Side-chain changes in an antibody Fv against a Chroococcales ATPase

The target was an ATPase from Chroococcales, possibly a single domain of it: MNTQELTSYLDELLFSKTGEHLDSLQLSIIRGVLNGKKYADIAKEYNCSAGHAKDEAYKLWQLLSDTLGEDINKSNFCATVQRVVGKNKYLGKIIYT

The starting Fv, numbered sequentially along each chain: VH: QVQLVQSGAEVKKPGSSVKVSCKASGGSFSDSDYSWVRQAPGQGLEWMGWIYPLYGSINYAQKFQGRVIITADESSNTAYMELNSLKSEDTAVYYCAKITPKKKKKKKKESPGALDIWGQGTMVTVSS VL: DIVLTQTPLSLPVSLGDQASISCRSSQSVGPFFGFNLLHWYLQKPGQSPKLLIYKVSNRASGVPDRFSGSGSGTDFTLKISRVEAEDLGVYFCSQIAFPAITTFGAGTKLELK

Folding the sequences together gives this model.
């Protein structure tokens, strides 16, 4: 599963539960962590402080943990999300064909 | 303020297609959710589908899958709904409506997660 | 798909009456329950629908406090403490569910006896 498919799934799931989409920093954190980047690198690319990126990431992990019913942090995010998304088989509902 | 202005009324023959436009003004376009909802005369509201232009996400009601195409044009701040293979029972007022996004700046105000801005509606009449 | 069942479909009232409208969802929110994206809309004659209550109990801007929403799980209620002439019209409940789909109830027409 590629990064774009995974982020679309998480965004739709979050929206369906909260009425709100992932914001631009939350997307940058998800994409960066999926690519093995550190918070400092994510912050530099987004143009914010490393402290701000860390704070927002912590809130994001709590939000995703509540949304997915799993204990999520930076270190387990990739494995946890790919397992849960693969199990639910909602991939491909958003098709660019 | 934020407004949705729809294209004018249309009269169509069975078997043809209609494309209704919905121009957004007074805010950013891409970070809002746009739904299309129709209402046949004397009937209730029927959700047809939804687009979130920022991520290119689209979902259709099962009833309209294969007949409806929802698109967005960021350069004109306009969402579109096209309904194909028209039948007389497609005679209705077609609304576009949007969800106002969360504002992150100043004092945080959450999105309602609900269709809080509606267009004026577009009457589409399908007559033999 | 979710089905929203509104009762009653027609609610005749006198001005000043208390009114209560029910919306029942065929599906509870799944295991990730955090919010109920259950909303109420009012459509007055000849007008577009307008948002009245969002996320079960929050009044939209400009909605008087005689309107209240409540409920959880599958059962939701809209109450009007004292009906005024401007409240007449059709009330729709609506719910958003994964994968980002919207359902409307059939509507409840609030009308004078």

All structures and binding effects described here were predicted by computation, and none was measured.

Design 1. VH G113->A with VL G34->D was predicted to be neutral. In CDR-H3, the added methyl group turned a glancing contact with target G19 into packing, while VL D34 lost the glycine's faint contact with target K17. The pose shifted and the hydrogen bond from VL K55 to the target T18 backbone disappeared, so gains and losses may have cancelled. The starting Fv remained the parent.

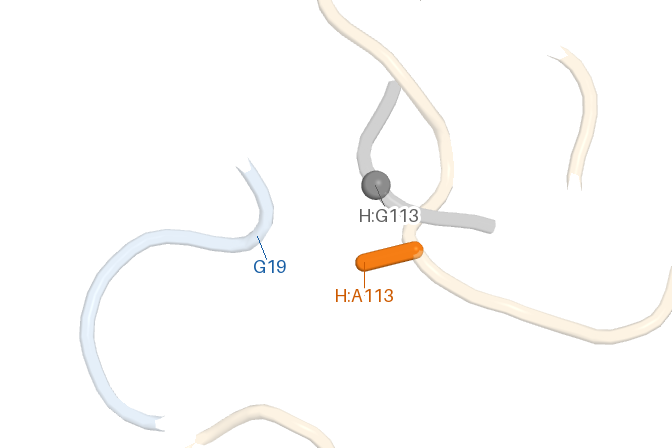
VH G113->A beside target G19, with the old side chain in gray, the new one in orange and target residues in blue. Only one of the repeated predictions is pictured each time, with dashes for its possible hydrogen bonds; a bond that most other predictions lack is treated as absent in the text.

Design 2. VL F35->W and VL I96->Y left predicted affinity about the same. Both larger side chains reached further: W35 added target L13 and S16 to its K17 contact, and Y96 kept target F15, added S16 and hydrogen-bonded to E12. However, the shifted pose put VH D33 near target E12, a like charge that may have offset the gains. Neither change was kept.

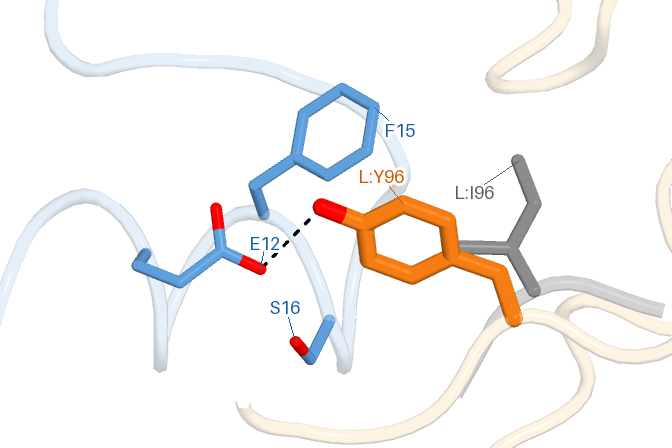
VL I96->Y with target E12, F15 and S16.

Design 3. With VL L37->S and VL I96->V, the Fv performed much like the parent in silico. Serine gave up the leucine's packing along target S16 through G19, and valine only grazed target F15 and S16. New packing by VL F33 and F35 in a shifted pose may have compensated. The parent stayed.

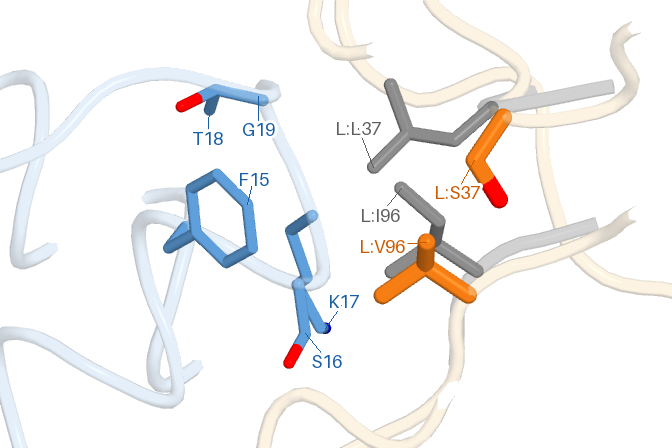
VL L37->S and VL I96->V with target F15 through G19.

Design 4. VH G113->L with VL P99->K was predicted to be strongly deleterious. No reliable complex emerged, so there were no new contacts to inspect. The glycine had lain just against target G19, and the proline near target E12 and S16. A site that accepted alanine may have lacked room for leucine, or losing proline may have loosened CDR-L3. Both changes were dropped.

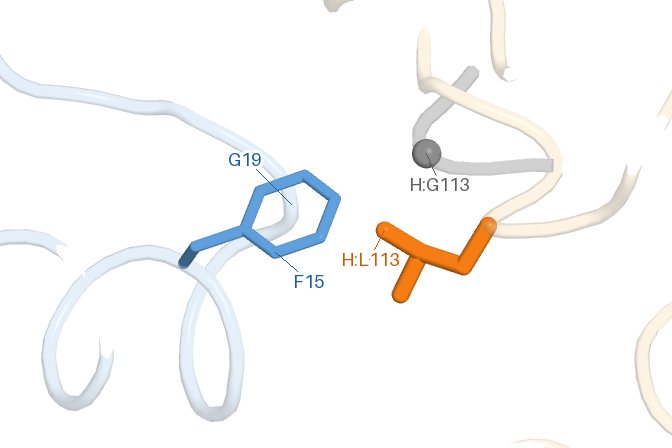
VH G113->L with target F15 and G19.

Design 5. VH N59->Q and VL A97->G produced a better predicted binder. Glutamine, like asparagine, only brushed target E12. The clearer difference was in CDR-L3, where the backbone hydrogen bond to target S16 moved from VL F98 and A100 to G97, and the A100 backbone bonded to target E12 instead. Glycine's flexibility may have allowed this, although neither change was tested alone. This design became the parent.

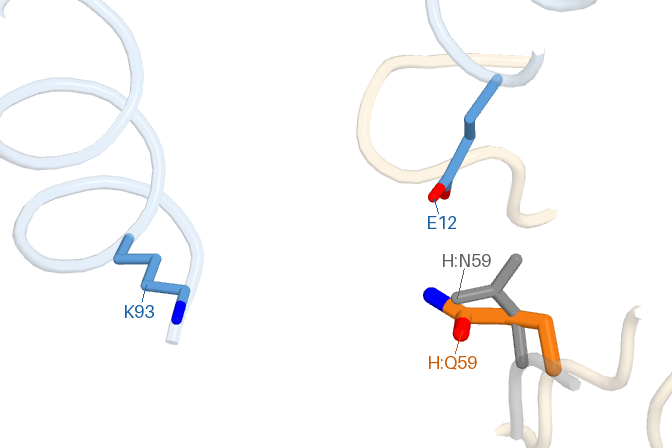
VH N59->Q with target E12 and K93.

Design 6. VH Y55->S and VH Q59->H, both in CDR-H2, were predicted to boost binding. Tyrosine had packed against target D11 and L27 and hydrogen-bonded to the L22 backbone. Serine kept the L27 contact, hydrogen-bonded to D11 and bonded to target Q4 through its backbone, while histidine stayed at the fringe of target E12. The pose shifted, bringing VH W50 against target E12 and F15, so the smaller residue may have let the loop settle better along the helix. Both changes were carried forward.

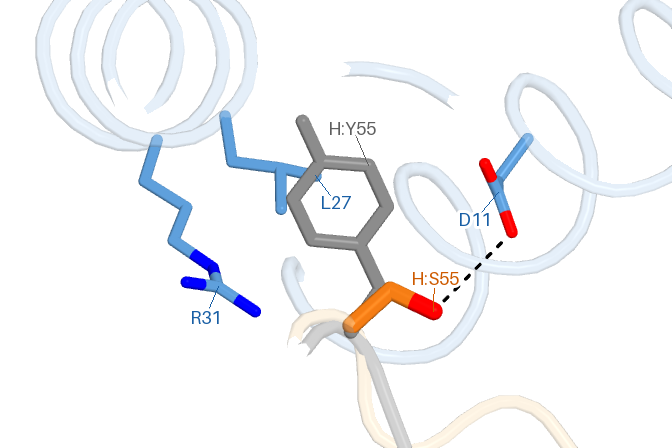
VH Y55->S with target D11, L27 and R31, the old binder laid onto the new pose.

Design 7. The combination of VH Y52->W with VL F33->H, G97->F and F98->K underperformed badly in silico. Tryptophan packed more widely, on target D11, H21, L22 and L27, but lost the tyrosine's hydrogen bond to the L22 backbone. VL H33 gave up packing on target T18, L63, D66 and T67, VL K98 left target L13 and S16, and VL F97 found no stable contact. These losses plausibly outweighed the larger ring, and the parent was retained.

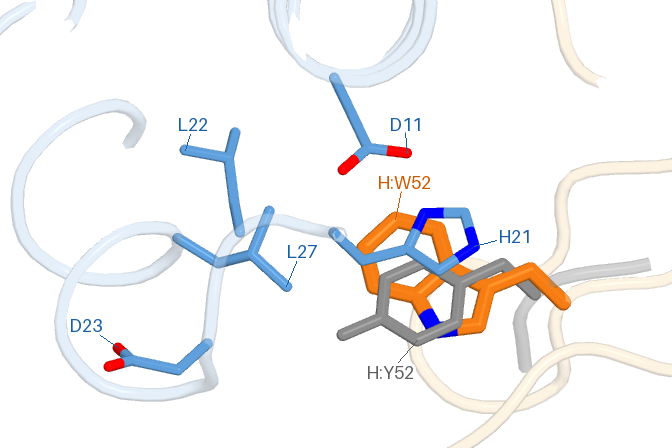
VH Y52->W with target D11, H21, L22, D23 and L27.

Design 8. VH D31->R and VL A60->F made no appreciable difference to predicted affinity. Neither position held a lasting contact with the target before or after. As the pose shifted, VH H59 gained a hydrogen bond to target E12 and VH S55 lost its bond to target D11, part of an apparently even exchange. The changes were not kept.

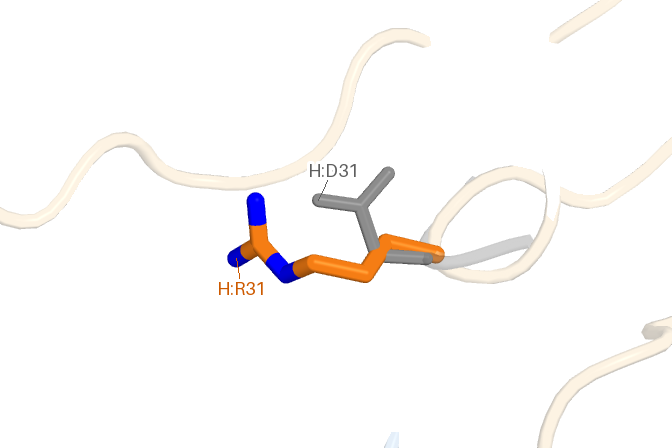
VH D31->R, with no target residue close enough to be drawn.

Design 9. For VH S57->L with VL F32->L, K55->S and F98->L, predicted affinity was lower. VH L57 packed on target E12 but could not replace the serine's hydrogen bond to target D11. VL L32 lost the ring's packing on target K17, VL L98 no longer reached target L13 and S16, and VL S55 lost a faint contact with target T18. The cost may have been spread over several sites. The parent was unchanged.

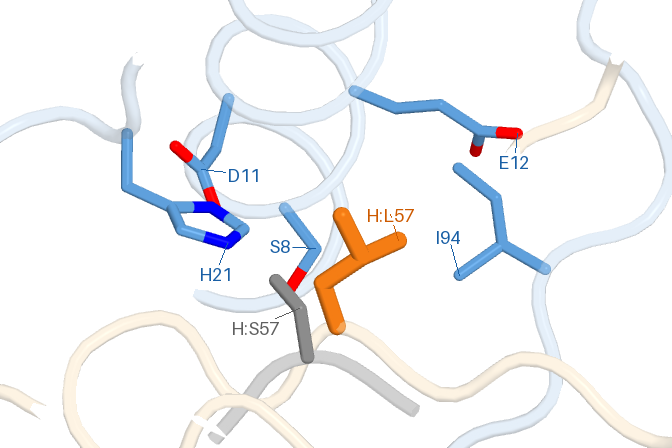
VH S57->L with target S8, D11, E12, H21 and I94.

Design 10. VH G56->S with VL G30->N, F35->L and I96->M gave a poorer predicted binder. VH S56 only skimmed target Q4 and S8, and VL N30, like the glycine, made no stable contact. VL L35 lost target T18, while VL M96 kept target F15 but lost S16. VL F32 and F33 also shed packing, suggesting that CDR-L1 had loosened its hold. All four changes were discarded.

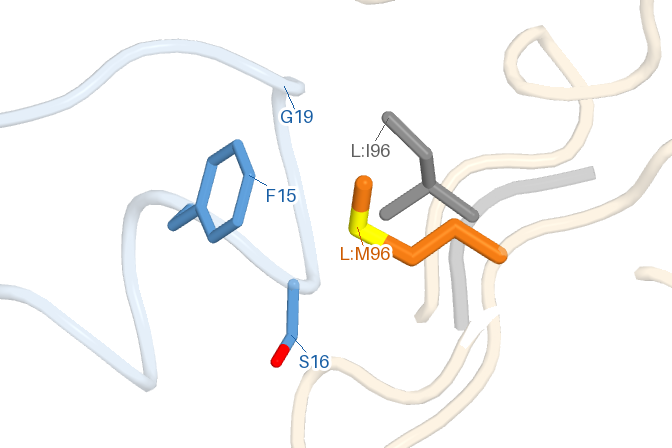
VL I96->M with target F15, S16 and G19.

Design 11. VH D31->R and VL N36->T were predicted to diminish binding severely, and no dependable pose was found. Neither original residue had a stable target contact, so direct interactions did not explain the result. Because VH R31 had been tolerated in design 8, suspicion fell on VL T36, which may have disturbed the shape of CDR-L1. The parent stayed.

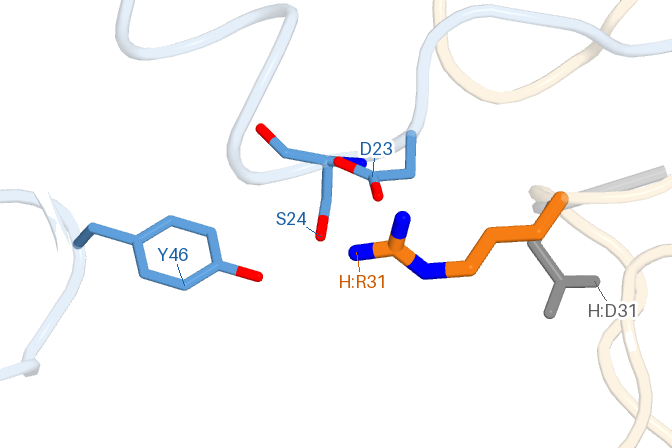
VH D31->R with target D23, S24 and Y46, the variant laid onto the parent's pose.

Design 12. VL S28->T, F33->M, F35->L and F98->S were together predicted to be neutral. Position 28 stayed off the target, M33 kept only target D66, L35 still packed on target T18, and S98 left target L13 and S16. VL F32 picked up target T18 and D66, perhaps compensating. None of the changes was kept, but their tolerance argued against blaming the loss of VL F33, F35 or F98 alone for designs 7, 9 and 10.

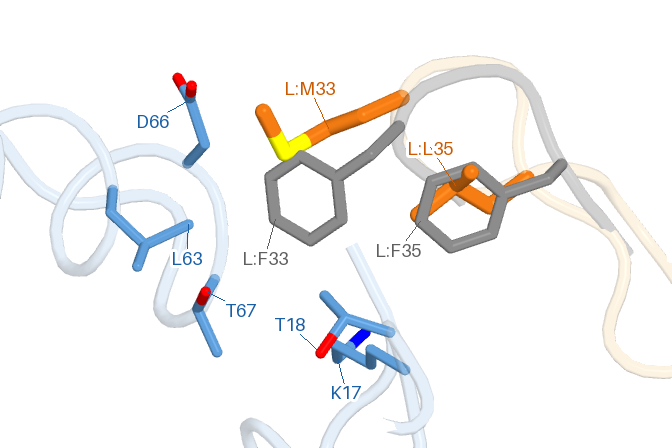
VL F33->M and VL F35->L with target K17, T18, L63, D66 and T67.

Design 13. VH Y52->R with VL G97->A, P99->K and I101->R outperformed the parent in silico. Arginine at VH 52 preserved the packing on target H21 and the hydrogen bond to the L22 backbone, and replaced packing on target D11 with a salt bridge. In the shifted pose, VH S57 and H59 both hydrogen-bonded to target E12. The VL changes added little contact: the restored A97 brushed target S16, K99 brushed target E12, and R101 made no stable contact. Pairing with the acidic residues was the likeliest benefit, though it was not isolated. All four changes entered the new parent, and the tolerance of VL K99 pointed toward VH L113 as the problem in design 4.

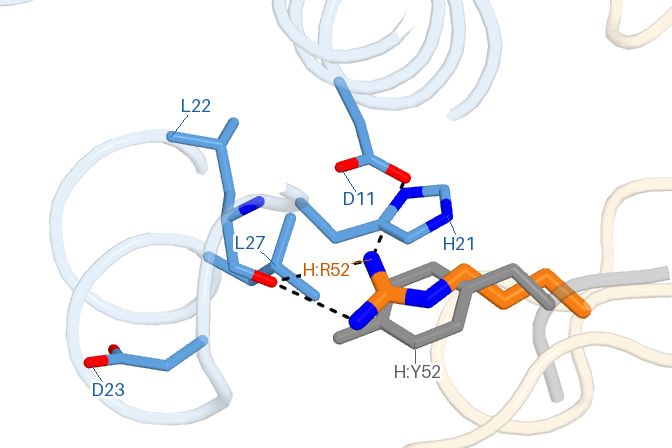
VH Y52->R with target D11, H21, L22, D23 and L27.

Design 14. VH Y34->F, R52->Y and H59->N, together with VL V29->L, were predicted to be deleterious. Tyrosine at VH 52 reduced the salt bridge with target D11 to packing. VH N59 lost the histidine's hydrogen bond and packing at target E12, and VH S57 let go of E12 too. VH 34 and VL 29 stayed off the target, so weaker pairing with the two acids was the probable cause. The parent was retained.

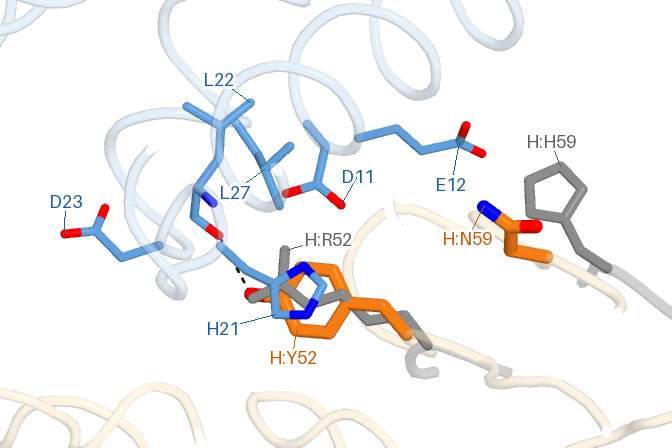
VH R52->Y and VH H59->N with target D11, E12, H21, L22, D23 and L27.

Design 15. VH R52->Y with only VL V29->L also had lower predicted affinity than the parent. Even with VH H59 in place, the salt bridge to target D11 and the bond from VH S57 to target E12 were lost, and regained packing by VH W50 did not make up for them. Since VL 29 made no stable contact, this supported a preference for arginine at VH 52, although an indirect effect of the leucine remained possible. Neither change was kept.

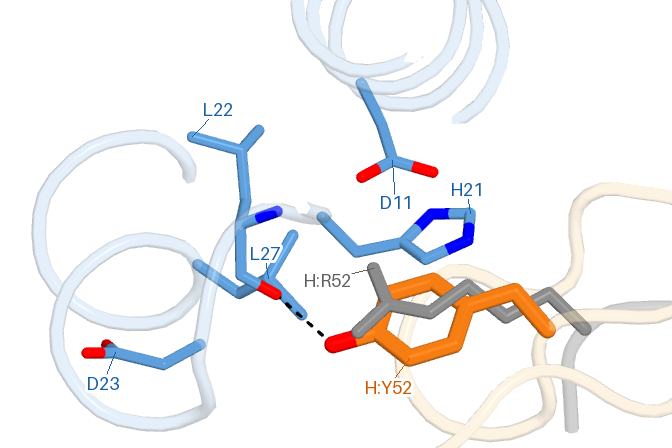
VH R52->Y with target D11, H21, L22, D23 and L27.

Design 13 was the best overall, a far better predicted binder than the starting Fv, with a confidently modelled interface. It differed from the start by VH Y52->R, Y55->S and N59->H and VL P99->K and I101->R.

Its sequence was: VH: QVQLVQSGAEVKKPGSSVKVSCKASGGSFSDSDYSWVRQAPGQGLEWMGWIRPLSGSIHYAQKFQGRVIITADESSNTAYMELNSLKSEDTAVYYCAKITPKKKKKKKKESPGALDIWGQGTMVTVSS VL: DIVLTQTPLSLPVSLGDQASISCRSSQSVGPFFGFNLLHWYLQKPGQSPKLLIYKVSNRASGVPDRFSGSGSGTDFTLKISRVEAEDLGVYFCSQIAFKARTTFGAGTKLELK

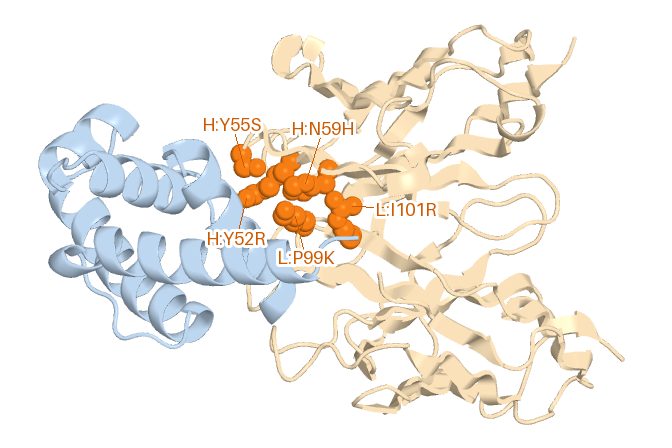
The final complex, with the target in pale blue, the binder in pale orange and side chains that differ from the start as orange spheres.

The predictions favored a polar CDR-H2 facing the acidic side of the target helix. Arginine at VH 52 paired with target D11 while also holding H21 and the L22 backbone. Hydrogen-bonding side chains at VH 57 and 59, serine and histidine, met target E12, and a small serine at VH 55 lay with its backbone bonded to target Q4.

Around these bonds, the favored model used nonpolar packing: VH W50 on target E12, VH L54 on S24 and L27, VH I99 and VL L37 on F15, and VL F98 on Y9, E12, L13 and S16. VH D33, VH S111 and VL K55 added hydrogen bonds to the target loop at H21, E20 and the T18 backbone, respectively. The VL packing appeared more adaptable, since smaller residues at 37 and 98 were tolerated in some combinations.

The predictions disfavored designs that replaced VH R52 with tyrosine, put leucine at VH 57 or 113, altered VL N36 or stripped several VL contacts at once. Each of these came with other changes, so the individual assignments remained inferences.